Student: The target is a YgjP-like metallopeptidase domain-containing protein from Gammaproteobacteria.

Target sequence: MFDRRLHALLEQTLWVADEPPLRIQTMQTQWGSCSPNGRITLNPHLVKTPRECIDYVILHELCHIAEHNHSERFYRLLTQVMPHWEKVKARLDGMAALVLSGLPKLDND

Starting minibinder: MRELIRLMYAMEEMQSEEEPERLLAEAERLLASASPEEAEIYRSMIGNLQDELPEYREEARRRNQ

The two are predicted to dock like this:
Amino acid sequence: MFDRRLHALLEQTLWVADEPPLRIQTMQTQWGSCSPNGRITLNPHLVKTPRECIDYVILHELCHIAEHNHSERFYRLLTQVMPHWEKVKARLDGMAALVLSGLPKLDND
Amino acid sequence: MRELIRLMYAMEEMQSEEEPERLLAEAERLLASASPEEAEIYRSMIGNLQDELPEYREEARRRNQ
Repeated sequence: MFDRRLHALLEQTLWVADEPPLRIQTMQTQWGSCSPNGRITLNPHLVKTPRECIDYVILHELCHIAEHNHSERFYRLLTQVMPHWEKVKARLDGMAALVLSGLPKLDND
Repeated sequence: MRELIRLMYAMEEMQSEEEPERLLAEAERLLASASPEEAEIYRSMIGNLQDELPEYREEARRRNQ
């Protein structure tokens, strides 16, 4: 699922020259991340959220390939590929407490 | 809540031994008795399973031929 979404969204993210490495890993407080060398990590708990929220997280991390910080350029890129991303982010934030709250802490519990 | 966690892991591991139609039926069953908050999660999982069904069925057909 996630690899199919990544491939589809790469058609819209023209600043990404090569397909980035994708890793699936449970994270306690994040939906996704982008490493300094361009590896994208996605939280498997995203399957509990609507497809549009999954796309938002992937696009968010793809924007980090061009901009490491949440600069004006970062948000311009994100708005170009998903004009309504603010509503999608709000929907995802509203689900985060329920979707992620049931995860056991793996460290020191 | 345990059923939701089990369903989540099964969706992540959509393998030949776990059929998406069975997971879909289970998710729909759980939706019928879910709280409003849990219902949104089940609907999202159902929608995601439905989106993957054509691809999963095609893979299963190739494997069985």

Tutor: All the structures and binding outcomes here are computational predictions, and none has been measured.

Student: What do N48D and E55L do to the binder?

Tutor: Predicted binding is much weaker, with no reliable placement on the target. On binder helix 3, Asn48 originally hydrogen-bonds to the backbone of target Val47 and Thr49, and Glu55 lies against target Arg4. Aspartate lacks asparagine's hydrogen-bond donor and leucine cannot complement arginine's charge, so either could be responsible.

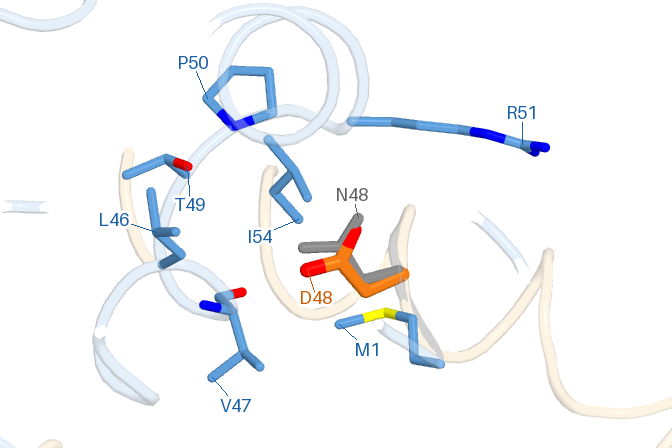
N48D laid onto the earlier pose near target Val47 and Thr49, with the old side chain gray, the new one orange and target residues blue. The close-ups each come from a single predicted structure, whose polar contacts are dashed; the text counts only contacts that most of the models share.

Student: How about E13D, D51E and E52Y?

Tutor: The predicted effect is negative, and the pose becomes uncertain. Binder Glu13 has no stable contact to lose, but Asp51 and Glu52 form salt bridges with target Arg51 and Arg4, respectively. Glutamate keeps the charge at 51, whereas tyrosine removes it at 52, making E52Y the likelier culprit.

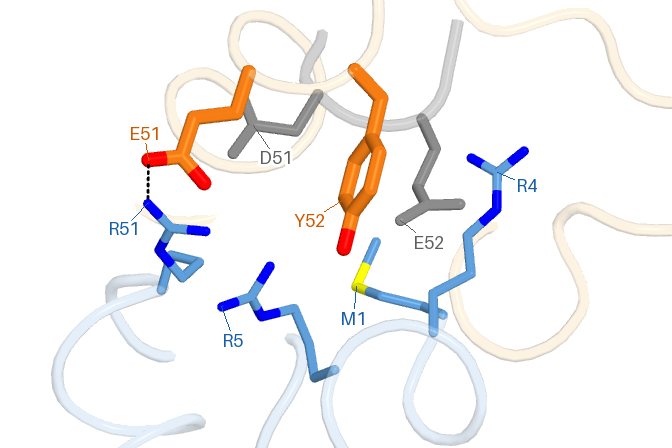
E52Y and D51E beside target Met1, Arg4 and Arg51.

Student: And L4M, I5N and S44A?

Tutor: The modelled interface improves, and this variant becomes the best design so far. On binder helix 1, Leu4 and Ile5 made no lasting contact; now Met4 rests against target Lys48 and Asn5 hydrogen-bonds to it. Binder Ala44 touches target Thr49 and Pro50, as serine did. Binder Met8, Met11 and Glu59 also gain contacts with target Pro44, Val47 and Arg4, respectively. Recruiting helix 1 plausibly explains the gain.

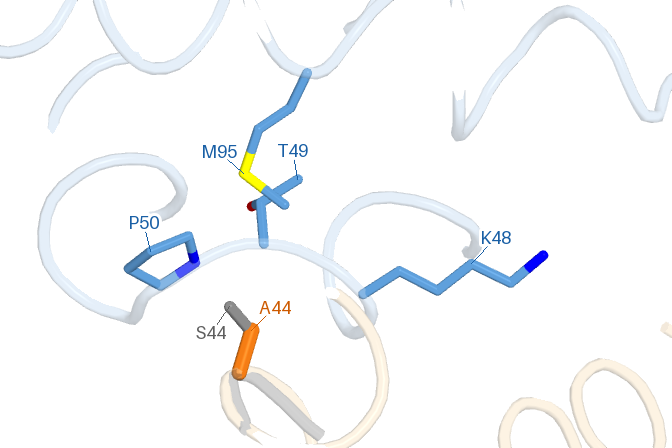
S44A near target Thr49 and Pro50.

Student: What happens with E40I and D51L?

Tutor: This is a better predicted binder, so both mutations carry forward. Binder position 40 shifts from target Met95 to Leu98, a natural hydrophobic partner for isoleucine. Binder Leu51 gives up aspartate's salt bridge but still lies against target Arg51, which now pairs with binder Glu52. Added nonpolar packing may outweigh the contacts lost with target Pro50 and, from binder Asn48, with target Met1.

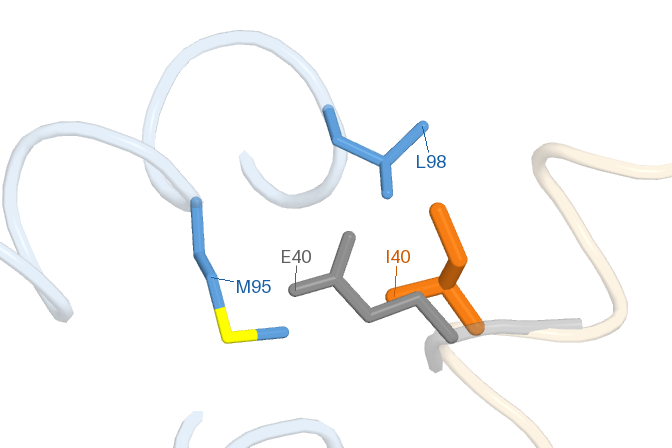
E40I beside target Met95 and Leu98.

Student: Suppose the binder takes M4R, M11F and E52I.

Tutor: The modelled interface deteriorates sharply, leaving no dependable pose. Binder Met4 and Met11 were touching target Lys48 and Val47; arginine might repel the former and phenylalanine crowd the latter. Isoleucine at binder position 52 also cannot keep the salt bridges to target Arg4 and Arg51.

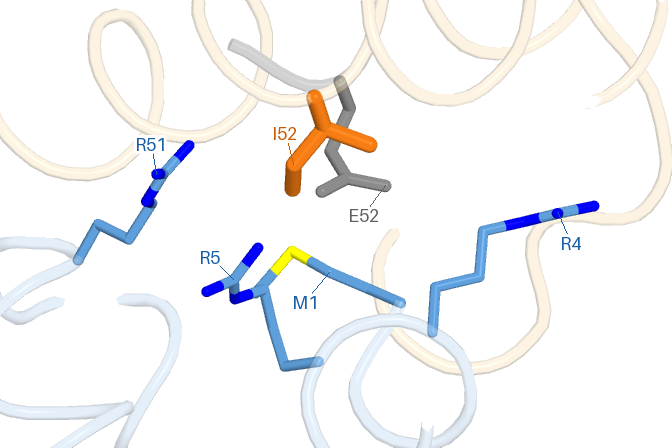
E52I near target Arg4 and Arg51.

Student: What about E37V, M45K and E52V?

Tutor: Together they are predicted to be very harmful, and the binder finds no convincing position. Its Glu37 was contacting target Leu98, and its Met45 lay against target Val47 and Lys48, where another positive charge seems unsuitable. Binder Glu52 loses its charge again, though always in company with other mutations.

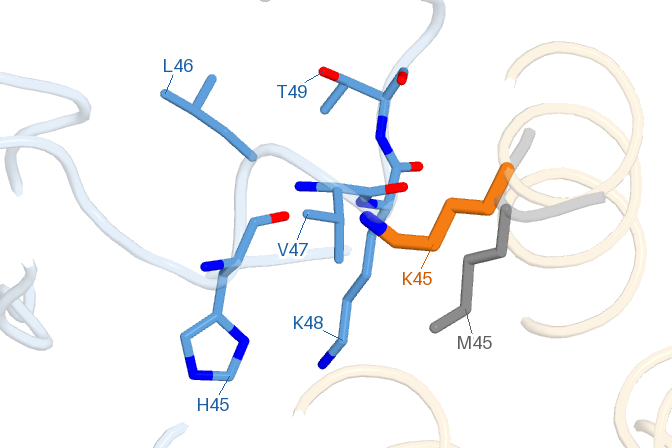
M45K laid onto the earlier pose near target Val47 and Lys48.

Student: How do N5Q, E37R and I40D fare?

Tutor: They give a far poorer predicted binder. Its Gln5 loses asparagine's hydrogen bond to target Lys48, perhaps because it is longer. Binder Arg37 still reaches target Leu98, but Asp40 drops that contact, as might be expected of a short, charged side chain. A new contact between binder Tyr9 and target Pro44 evidently does not compensate.

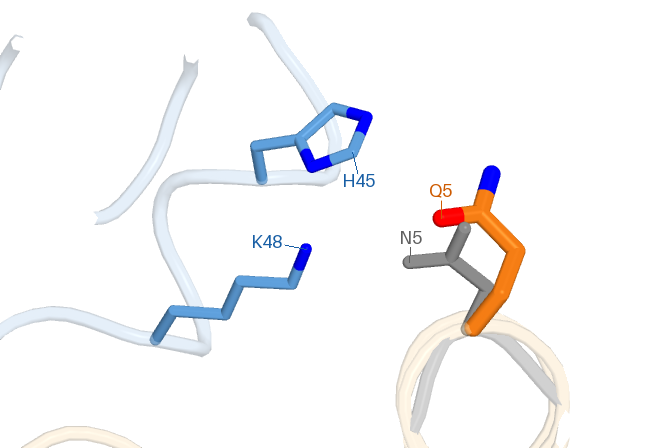
N5Q near target His45 and Lys48.

Student: What comes of M11I, E37K and Y56F?

Tutor: Predicted binding is stronger, making this the best design so far. Binder Ile11, Lys37 and Phe56 keep their predecessors' partners: target Val47, Leu98 and Arg4. Elsewhere, binder Tyr9 hydrogen-bonds to target Thr26 and touches Pro44, and binder Glu12 forms a backbone hydrogen bond with target Met1, while binder Glu59 loses its bridge to target Arg4. Helix 1 may sit more snugly, but no single mutation can take the credit.

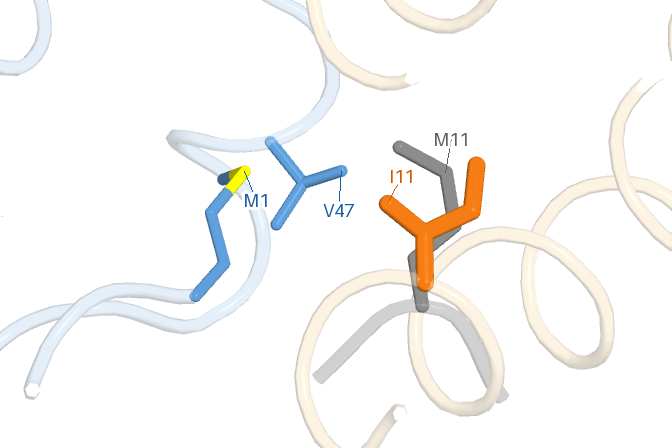
M11I beside target Met1 and Val47.

Student: And A44T with P54A?

Tutor: The pair is predicted to be helpful and is kept. Binder Ala44 touched only target Thr49, whereas the larger threonine also reaches target Lys48 and Pro50. Binder position 54 makes no stable contact either way, but removing proline may regularize helix 3, where neighbouring Glu55 gains a salt bridge to target Arg51.

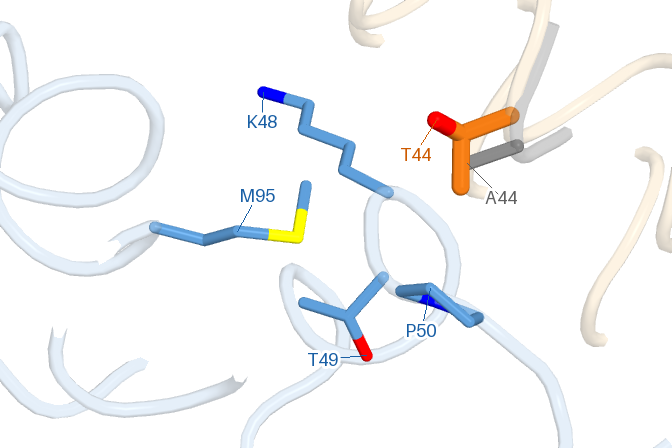
A44T near target Lys48, Thr49 and Pro50.

Student: What is the effect of I40A, I41D and L51I?

Tutor: The predicted effect is strongly negative. Both replaced isoleucines contacted target Leu98, and neither binder Ala40 nor Asp41 does. Asp41 gains a salt bridge to target Lys48, but binder Asn5 and Met8 lose hold of that lysine, and Glu12 loses a hydrogen bond to target Phe2. Binder Ile51 still touches target Arg51. A new charge pair seems a poor exchange for hydrophobic packing here.

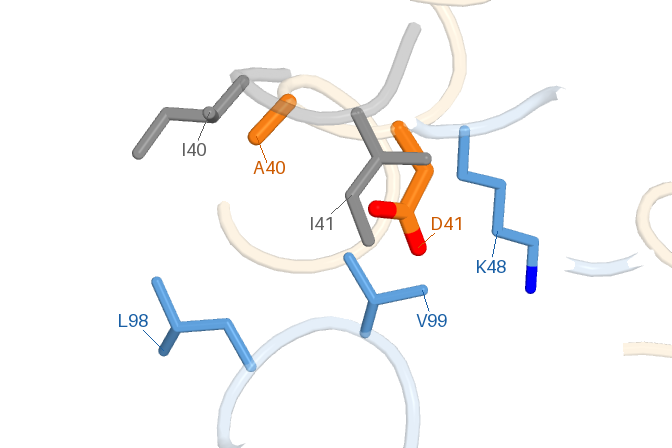
I41D and I40A near target Lys48, Leu98 and Val99.

Student: What about M1S and R6E in the binder?

Tutor: They are predicted to be harmless but bring no gain, so the best design so far stands. Neither position, in the opening loop or helix 1, engages the target consistently before or after, which probably explains why even a charge reversal is tolerated.

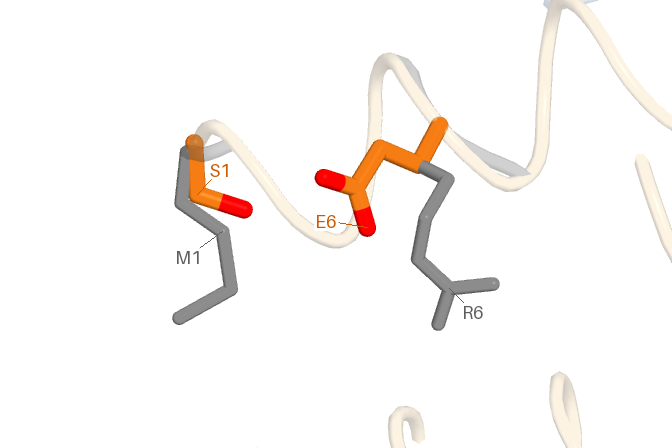
M1S and R6E, with no target residue close enough to draw.

Student: And M8F, N48K and F56H?

Tutor: Predicted binding falls steeply, and no trustworthy pose emerges. Binder Met8 was nestled among target Pro44, His45, Val47 and Lys48, where a rigid ring may not fit. Binder Asn48 was hydrogen-bonding to the backbone of target Val47, Thr49 and Arg51, a pattern lysine is unlikely to reproduce. Histidine also alters the ring that binder Phe56 laid against target Arg4.

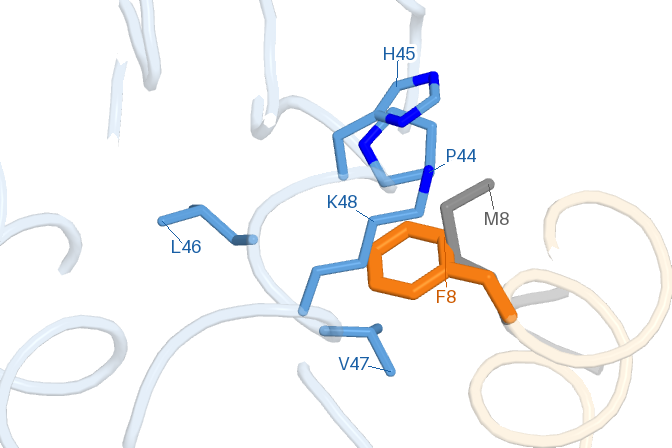
M8F laid onto the earlier pose near target Pro44, His45, Val47 and Lys48.

Student: How does M1S do alongside E13A?

Tutor: The predicted effect is neutral, and neither mutation is kept. These binder positions have no persistent target partner with either the old or the new side chains.

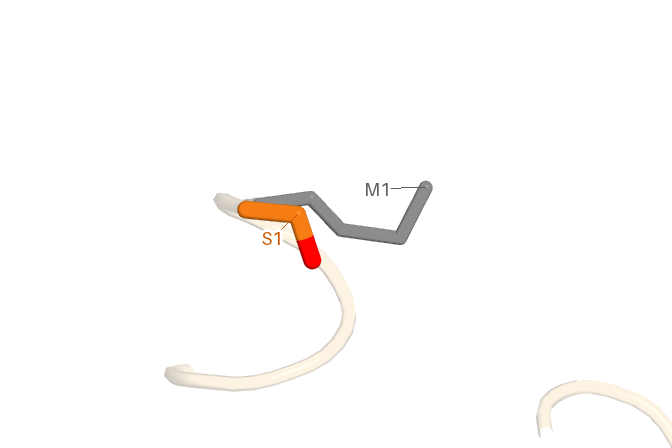
M1S, with no target residue near enough to show.

Student: What if M1S comes with E28R and T44A?

Tutor: Predicted binding is essentially unchanged, so the best design so far stays. Binder positions 1 and 28, the latter on helix 2, remain without stable contacts. Binder Ala44 keeps target Thr49 but loses Lys48 and Pro50, and binder Tyr9 loses its hydrogen bond to target Thr26. Those contacts appear dispensable, which cautions against crediting threonine alone for the earlier gain.

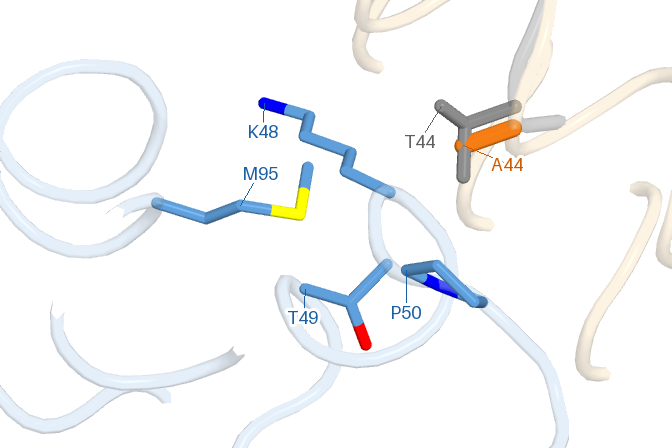
T44A near target Lys48, Thr49 and Pro50.

Student: How about M8Q, I41K and E52S?

Tutor: This variant is a much poorer predicted binder, with no settled pose. Glutamine makes binder position 8 polar where methionine fitted against target Pro44 and Val47. Lysine brings positive charge where binder Ile41 touched target Lys48 and Leu98. Serine cannot replace binder Glu52's two salt bridges. Any of these could contribute.

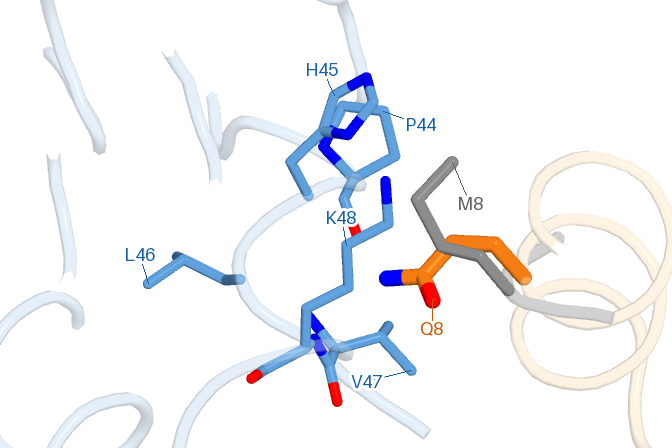
M8Q laid onto the earlier pose near target Pro44, Val47 and Lys48.

Student: And E12D, L51Y and E59M?

Tutor: The modelled interface deteriorates greatly. The shorter binder Asp12 still contacts target Met1 and Phe2, but loses Ile24, Val47 and the hydrogen bond to Phe2's backbone. Binder Tyr51 stays against target Arg51, Met59 lacks the salt bridge Glu59 had regained with target Arg4, and Tyr9 no longer bonds to target Thr26. Lost reach and lost charge may both matter.

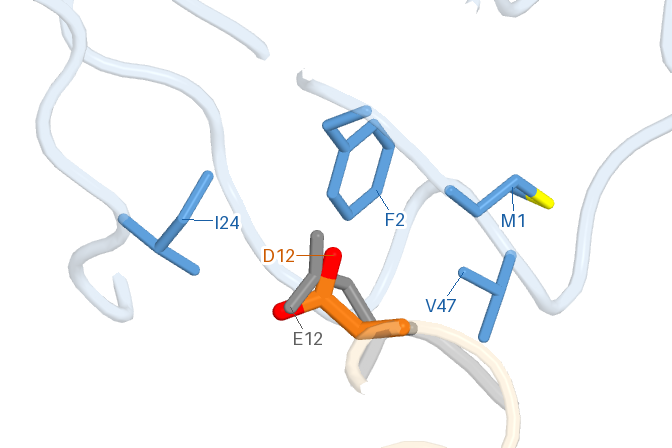
E12D near target Met1, Phe2, Ile24 and Val47.

Student: Which design is best overall?

Tutor: The variant that added A44T and P54A is a far better predicted binder than the start, with a confidently modelled interface. It carries L4M, I5N, M11I, E37K, E40I, S44T, D51L, P54A and Y56F.

Final sequence: MREMNRLMYAIEEMQSEEEPERLLAEAERLLASASPKEAIIYRTMIGNLQLELAEFREEARRRNQ

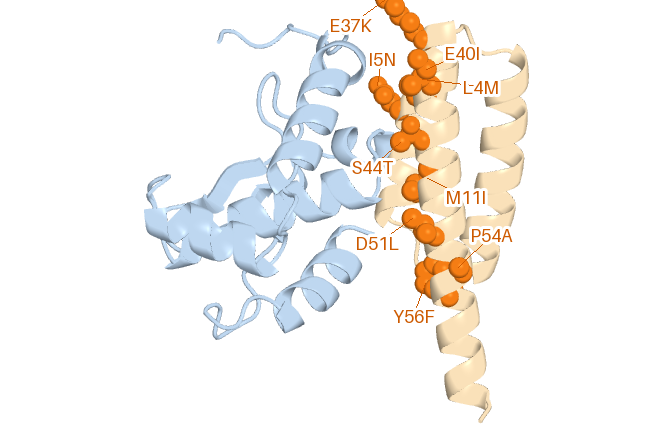
The whole final complex, with side chains that differ from the start as orange spheres.

Student: So what does this target want from a binder?

Tutor: Since the mutations came in groups, each preference is an inference. On binder helix 3, the predictions favor hydrophobic Ile40 and Ile41 against target Leu98, Met45 against target Val47 and Lys48, and Asn48 bonding to the target backbone. They favor Leu51 and Phe56 lying against target Arg51 and Arg4, with glutamates at binder positions 52, 55 and 59 pairing with the target's arginines.

On binder helix 1, they favor Met4 and Asn5 at target Lys48, flexible Met8 and aliphatic Ile11 around target Val47, and Glu12 reaching target Phe2 and Ile24. Binder positions 1, 6, 13 and 28 look permissive, and 44 accepts alanine or threonine.

The predictions argue against charges at binder positions 40, 41, 45 and 48, replacing Met8 with an aromatic or polar residue, shortening Glu12, and removing the negative charge at 52.